Substitutions in an antibody Fv designed against a Vibrio DUF494 family protein

The starting design is an antibody Fv modelled against a largely helical surface of a Vibrio DUF494 family protein. Structures and changes in binding are all computed, not measured.

Target sequence: MMYAELIDMDDFMLVMTRLGITTDERRDFEYVTSRIEQWLNEASEKDSREFWQTIDDIEEDGILLPDVENIILWSRKLPMAS

Starting design: VH: QVQLQESGPGLVKPSETLSLTCTVSGGSISSDGRLWGWIRQPPGKGLEWIGSISYSGSTYYNPSLKSRVTISVDTSKNQFSLKMNSMTAADTAVYYCARATLYYLPKPGRYEQSHFRYWGQGTLVTVSS VL: QSALTQPPSVSGAPGQRVAISCTGSSASISENNDVHWYQQLPRTAPKLLIYGDSNRPSGVPDRFSGSQSGTSASLVITGLQPEDEADYFCQSFDTSLKAAVFGTGTKVTVL

The predicted pose of the binder on its target:
Amino acid sequence: MMYAELIDMDDFMLVMTRLGITTDERRDFEYVTSRIEQWLNEASEKDSREFWQTIDDIEEDGILLPDVENIILWSRKLPMAS
Amino acid sequence: QVQLQESGPGLVKPSETLSLTCTVSGGSISSDGRLWGWIRQPPGKGLEWIGSISYSGSTYYNPSLKSRVTISVDTSKNQFSLKMNSMTAADTAVYYCARATLYYLPKPGRYEQSHFRYWGQGTLVTVSS
Amino acid sequence: QSALTQPPSVSGAPGQRVAISCTGSSASISENNDVHWYQQLPRTAPKLLIYGDSNRPSGVPDRFSGSQSGTSASLVITGLQPEDEADYFCQSFDTSLKAAVFGTGTKVTVL
Repeated sequence: MMYAELIDMDDFMLVMTRLGITTDERRDFEYVTSRIEQWLNEASEKDSREFWQTIDDIEEDGILLPDVENIILWSRKLPMAS
Repeated sequence: QVQLQESGPGLVKPSETLSLTCTVSGGSISSDGRLWGWIRQPPGKGLEWIGSISYSGSTYYNPSLKSRVTISVDTSKNQFSLKMNSMTAADTAVYYCARATLYYLPKPGRYEQSHFRYWGQGTLVTVSS
Repeated sequence: QSALTQPPSVSGAPGQRVAISCTGSSASISENNDVHWYQQLPRTAPKLLIYGDSNRPSGVPDRFSGSQSGTSASLVITGLQPEDEADYFCQSFDTSLKAAVFGTGTKVTVL
């Protein structure tokens, strides 16, 4: 059994990179969330599903540090923004 | 983690209404991007999706059952419920509650219900005189 | 009403490879529709085994794998174990029905 599986910003950035979401090594909330939004608006249907499935896994399998949790919560509100 | 538990009567008379409740624990029913669903399985047979609901009250129903199914949510109790009218012997089944995800897909501009990650233990409902 | 089609049963000896097919229509299985898989042990609730065609939730052994091509999907079990004896169901979202649809189910028997 491992210690608690903490998901910090470095872990989250690796996941974003694997999905093809480039952040130019910037980690601030405003930049990362703008990149996610831009990427989702251009993503194929399949890639959008992969993004949400990956976010579900992170939320279900990890203990999120507050900065990662805030990015994820913001991302889930994207469909509600007009 | 999130746990779901069905409750309700195990026996229903023909033509009467089934009423089941699912209680969610270890997490909040008031979660963006989640759907709360009902799925049934007749003994020895396959799975049939009945319907799902968001915490805000948006409902999605199996077209073949829609005319007699109502799903509701009570966020203050962390529960959601199923009512199914006009029960017959063909409705005898194990009824499961489950949690799925609702995705918004911007490119096609639609919502999509995905996989069911958490399931209740199931409750057998028998329709018998 | 439309179910995804699966073979009723497959069998293999311990250590062997078995594959379970899941066949739909262009409305239920396509490059724009993911397939999910559930394992159901006797007298238990279904358990998510594979989602998004090929992803394993935490705790699912890597001997389970999934794939999709055309209007069909496949679940493969390598290194078959006695505890894999169960019913397996695929599931997708049918865009024509606007409904979650499950496969007919496959019983895996370990010889």

Numbering is sequential along each chain. The heavy-chain CDR-H3 loop makes most contacts, reaching from target Leu40 past Trp52 to Pro79. Heavy-chain arginines pair with target Asp56, Asp57, Glu59 and Glu60, while the light chain meets target Arg49 and Gln53. Each trial modifies the best design so far, called the parent.

Trial 1 changes heavy-chain threonine 101 to tyrosine, and the predicted grip on the target tightens. This CDR-H3 threonine hydrogen-bonds to target Asp56. The longer tyrosine rests against Asp56 and hydrogen-bonds to target Glu60, plausibly covering more of the acidic patch. The substitution is kept.

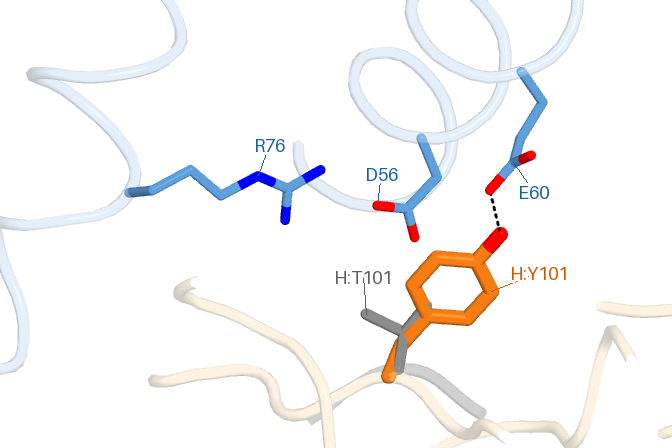
Heavy-chain threonine 101 to tyrosine near target Asp56, Glu60 and Arg76, with the old side chain gray, the new one orange and target residues blue. In every panel, a dashed line is a polar contact in that particular model; some don't hold up in repeat predictions, and the text doesn't count them.

Trial 2 changes heavy-chain arginine 34 to tyrosine. One would expect this variant to bind far more weakly than the parent. The CDR-H1 arginine forms salt bridges with target Asp56 and Glu59, despite lying near the positive target Arg76. The variant has no reliable placement, perhaps because a rigid ring fits poorly here.

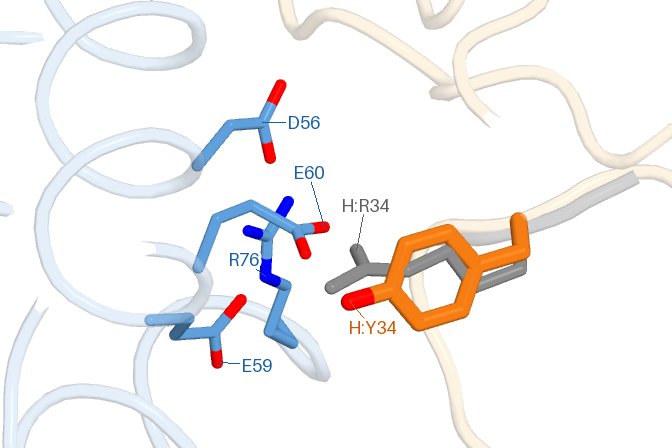
Heavy-chain arginine 34 to tyrosine, overlaid on the parent's pose near target Asp56, Glu59, Glu60 and Arg76.

Trial 3 changes heavy-chain leucine 105 to lysine and lysine 107 to tyrosine, giving a much worse predicted binder. In the parent's CDR-H3, Leu105 lies against target Glu45, Ser48 and Arg49, and Lys107 hydrogen-bonds to the target Glu42 backbone. A positive charge beside Arg49 may be unfavorable, but the variant's position is uncertain and neither substitution is isolated.

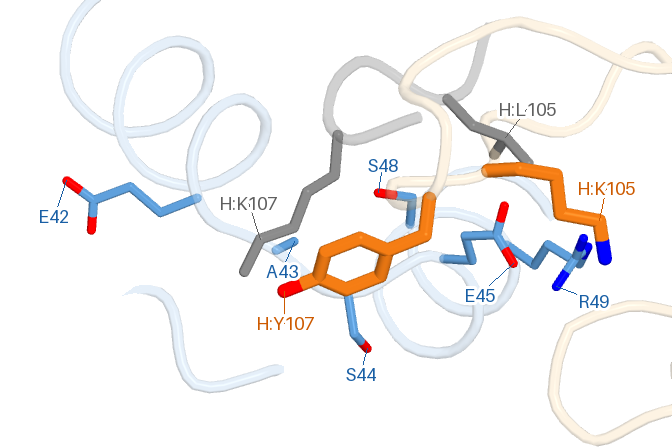
Heavy-chain leucine 105 to lysine and lysine 107 to tyrosine, overlaid on the parent's pose near target Glu42, Glu45, Ser48 and Arg49.

Trial 4 changes heavy-chain leucine 105 to proline and light-chain asparagine 33 to aspartate. The computed result is a large loss. Proline could distort CDR-H3 and shorten its reach to target Glu45, Ser48 and Arg49, whereas the CDR-L1 asparagine only grazes Arg49. No dependable complex emerges to distinguish their effects.

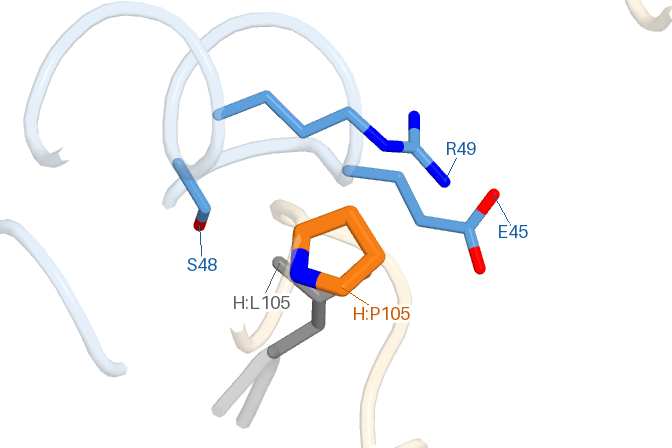
Heavy-chain leucine 105 to proline, overlaid on the parent's pose near target Glu45, Ser48 and Arg49.

Trial 5 changes heavy-chain aspartate 32 to leucine, glycine 33 to glutamine and arginine 99 to tyrosine. The modelled grip loosens. In CDR-H1, the leucine adds contact with target Met80, and the glutamine reaches target Trp52 and hydrogen-bonds to Arg76. However, the salt bridge to target Lys77 disappears, and the one from position 99 to target Glu60 becomes a hydrogen bond. The added packing may not repay the lost charge pairing.

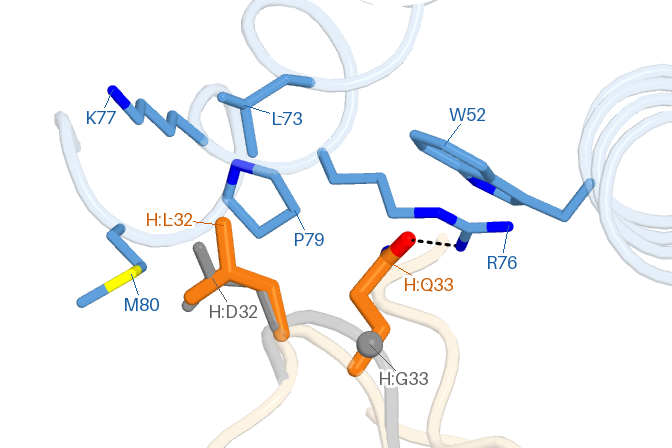
Heavy-chain aspartate 32 to leucine and glycine 33 to glutamine near target Trp52, Arg76, Lys77 and Met80.

Trial 6 changes heavy-chain aspartate 32 to glutamate and leucine 105 to isoleucine. This variant is expected to bind far more tightly. The longer glutamate gives up the salt bridge to target Lys77 but lies along Leu73, Arg76 and Lys77. Isoleucine keeps target Glu45 and Ser48 while releasing Arg49, which gains contact with heavy-chain Glu112 and a salt bridge with light-chain Asp34. Heavy-chain Arg34 loses its pairing with target Asp56. Better accommodation of Arg49 may contribute, though neither substitution is tested alone. Both carry forward.

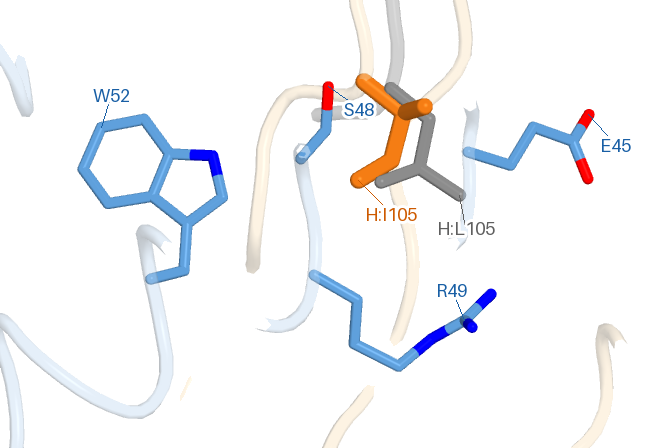
Heavy-chain leucine 105 to isoleucine near target Glu45, Ser48, Arg49 and Trp52.

Trial 7 changes heavy-chain tyrosine 104 to tryptophan, proline 108 to glycine and tyrosine 118 to arginine, all in CDR-H3. The variant is a better predicted binder than the parent. Tryptophan preserves the backbone hydrogen bond to target Trp52 and the packing with Leu78 and Pro79, while glycine largely withdraws from target Glu45. Arginine turns a hydrogen bond to target Glu60 into a salt bridge, and heavy-chain Tyr111 gains a hydrogen bond to the target Leu78 backbone. Either new interaction could help, and the set is retained.

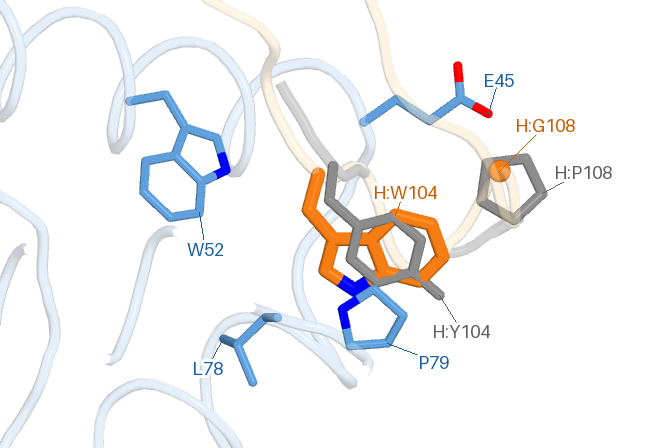
Heavy-chain tyrosine 104 to tryptophan and proline 108 to glycine near target Glu45, Trp52, Leu78 and Pro79.

Trial 8 changes heavy-chain arginine 34 to tyrosine in the current parent, and the prediction is a large loss. The salt bridge to target Glu59 gives way to a faint contact. Heavy-chain Tyr101 also leaves target Arg76, and heavy-chain Trp104 and Tyr111 leave target Leu78, suggesting that the ring disturbs the surrounding fit.

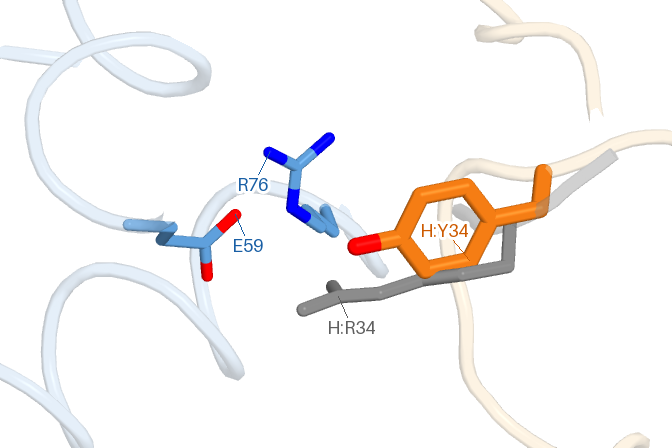
Heavy-chain arginine 34 to tyrosine near target Glu59 and Arg76.

Trial 9 changes heavy-chain tyrosine 101 to phenylalanine, glutamate 112 to phenylalanine and arginine 117 to histidine. The predicted grip loosens sharply. These substitutions remove, respectively, the hydroxyl bonded to target Glu60, the acid paired with Arg49 and the arginine bridging Asp56 and Asp57. Their combined loss is a plausible cause, although the variant cannot be placed reliably.

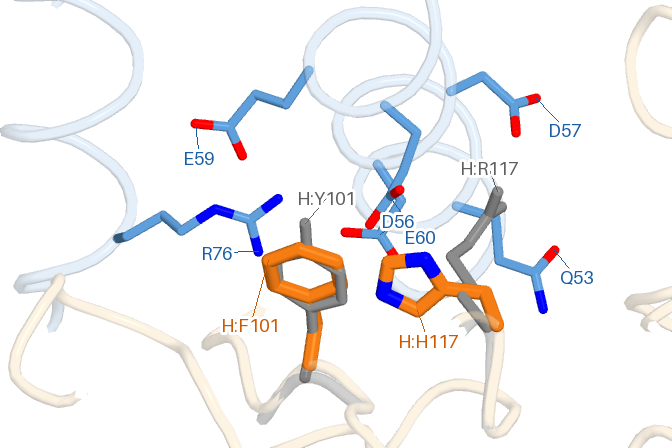
Heavy-chain tyrosine 101 to phenylalanine and arginine 117 to histidine, overlaid on the parent's pose near target Asp56, Asp57, Glu60 and Arg76.

Trial 10 changes heavy-chain arginine 110 to aspartate. One would expect about the same binding as the parent, which stays in place. The CDR-H3 arginine pairs with target Glu45 but sits near target Arg49, while the aspartate makes no lasting contact. Lost attraction and relieved repulsion may roughly cancel.

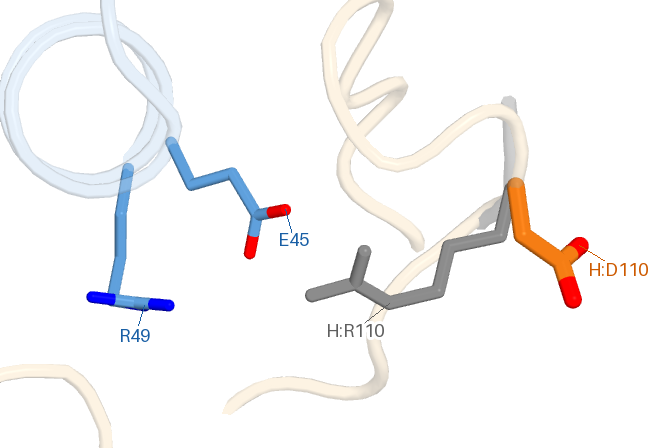
Heavy-chain arginine 110 to aspartate near target Glu45 and Arg49.

Trial 11 changes heavy-chain tyrosine 111 to histidine and serine 114 to aspartate, yielding a worse predicted binder. The shorter histidine loses the hydrogen bond to the target Leu78 backbone and scarcely reaches Pro79. Aspartate, replacing a serine that skims target Asp56, hydrogen-bonds to target Gln53, but heavy-chain Arg117 loses packing with Asp56. The new bond apparently does not offset these losses.

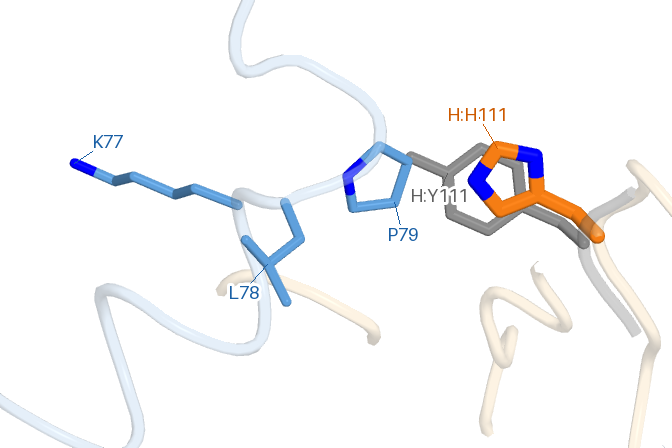
Heavy-chain tyrosine 111 to histidine near target Lys77, Leu78 and Pro79.

Trial 12 changes light-chain glycine 52 to serine, with essentially no computed change in binding. The CDR-L2 glycine hardly meets target Gln53. Serine hydrogen-bonds to it, but light-chain Asp34 stops doing so, which suggests a simple exchange of partners. The parent is kept.

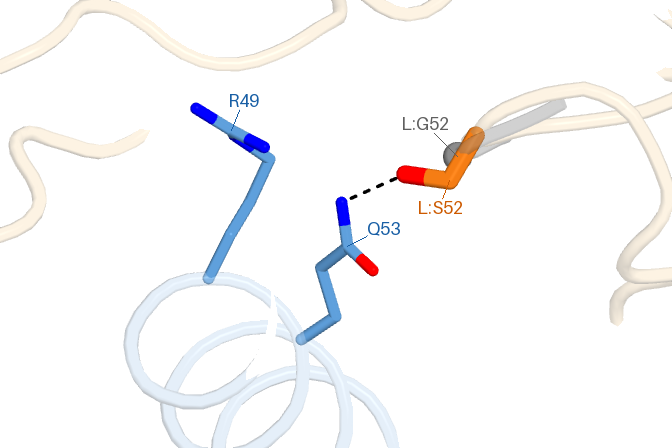
Light-chain glycine 52 to serine near target Arg49 and Gln53.

Trial 13 changes heavy-chain proline 106 to glutamine, and the modelled grip loosens greatly. Both residues rest against target Leu40 and Asn41, so local contacts do not explain the result. Heavy-chain Trp104 and Tyr111 lose their hold on target Leu78, suggesting that proline's rigidity shapes CDR-H3.

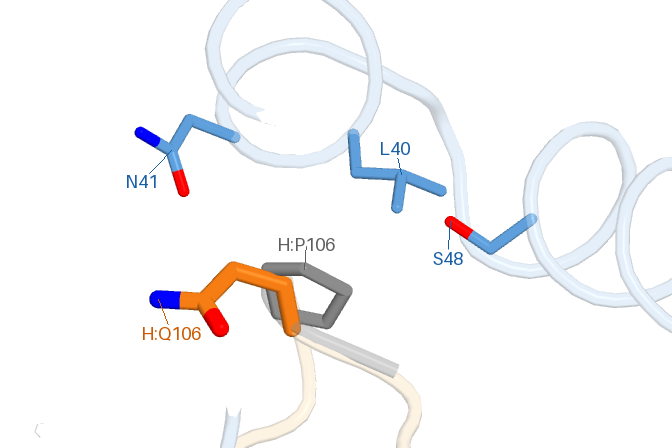
Heavy-chain proline 106 to glutamine near target Leu40, Asn41 and Ser48.

Trial 14 changes heavy-chain glycine 33 to glutamate, heavy-chain arginine 117 to histidine and light-chain asparagine 32 to tyrosine. Binding is expected to be far weaker. In the parent, the glycine brushes target Arg76, the arginine pairs with target Asp56 and Asp57, and the asparagine makes a backbone hydrogen bond with target Arg49. The variant's placement is unresolved. Histidine 117 also appears in trial 9, making it a suspect, though it is never tested alone.

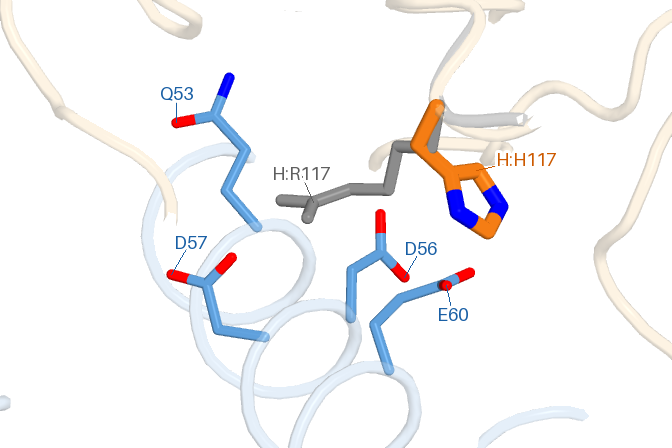
Heavy-chain arginine 117 to histidine, overlaid on the parent's pose near target Gln53, Asp56, Asp57 and Glu60.

Trial 15 changes heavy-chain arginine 34 to leucine and light-chain aspartate 34 to tyrosine. The variant is a much worse predicted binder. Bulky uncharged groups replace the partners of target Glu59 and Gln53, respectively. Either might fit its polar site poorly, but no trustworthy arrangement is obtained.

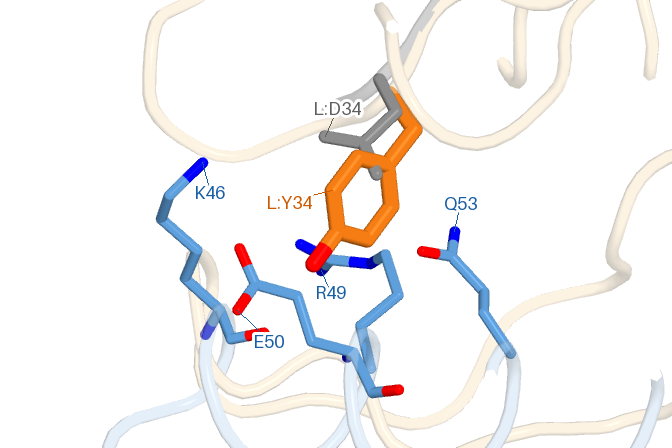
Light-chain aspartate 34 to tyrosine, overlaid on the parent's pose near target Lys46, Arg49, Glu50 and Gln53.

Trial 16 changes heavy-chain arginine 34 to glycine and light-chain serine 58 to isoleucine. Predicted binding is about unchanged, and the parent stands. Glycine abandons target Glu59, while the CDR-L2 isoleucine rests against target Asp61, which serine only skims. Heavy-chain Arg117 replaces Arg99 in pairing with target Glu60. These changes may compensate, or the Glu59 bridge may be dispensable, with tyrosine's cost arising from its bulk.

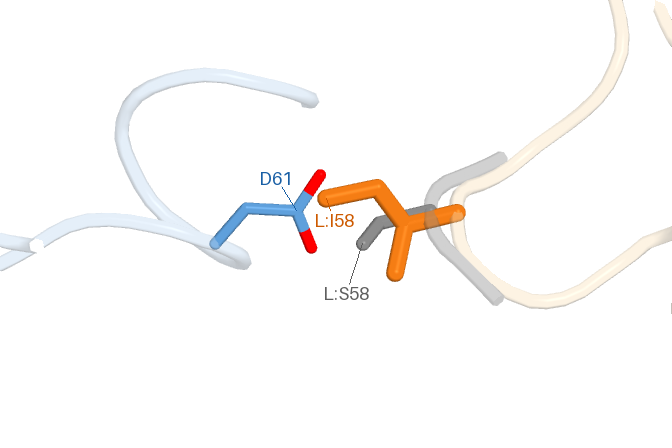
Light-chain serine 58 to isoleucine near target Asp61.

The best design combines the substitutions of trials 1, 6 and 7: heavy-chain Glu32, Tyr101, Trp104, Ile105, Gly108 and Arg118. Its interface is modelled with confidence, and it is predicted to bind far better than the starting design.

Final design: VH: QVQLQESGPGLVKPSETLSLTCTVSGGSISSEGRLWGWIRQPPGKGLEWIGSISYSGSTYYNPSLKSRVTISVDTSKNQFSLKMNSMTAADTAVYYCARAYLYWIPKGGRYEQSHFRRWGQGTLVTVSS VL: QSALTQPPSVSGAPGQRVAISCTGSSASISENNDVHWYQQLPRTAPKLLIYGDSNRPSGVPDRFSGSQSGTSASLVITGLQPEDEADYFCQSFDTSLKAAVFGTGTKVTVL

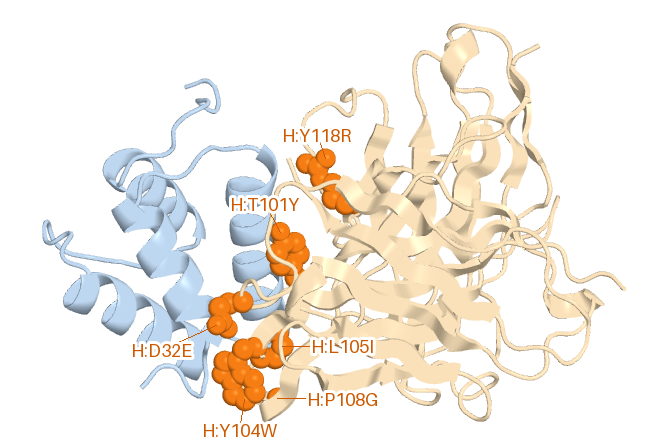
The whole final complex, with the target pale blue, the binder pale orange and side chains that differ from the start as orange spheres.

The predictions favor a binder that meets target Asp56, Asp57 and Glu60 with arginines at heavy-chain 99, 117 and 118 and tyrosines at 101 and 103. Target Arg49 suits an acidic partner at heavy-chain 112, with a branched hydrophobic residue nearby at 105, and target Arg76 and Lys77 suit glutamate at heavy-chain 32. Large aromatics at heavy-chain 104 and 111 cover target Leu78 and Pro79, apparently supported by proline at 106. Light-chain Asn32, Asp34 and Tyr51 supply further hydrogen bonds. Many of these preferences rest on grouped substitutions or contacts alone.

Heavy-chain 110 and light-chain 52 tolerate the substitutions tried. The predictions most clearly disfavor tyrosine at heavy-chain 34 and glutamine at heavy-chain 106. They also argue against removing several charged partners together, or adding a contact at the expense of those around target Leu78.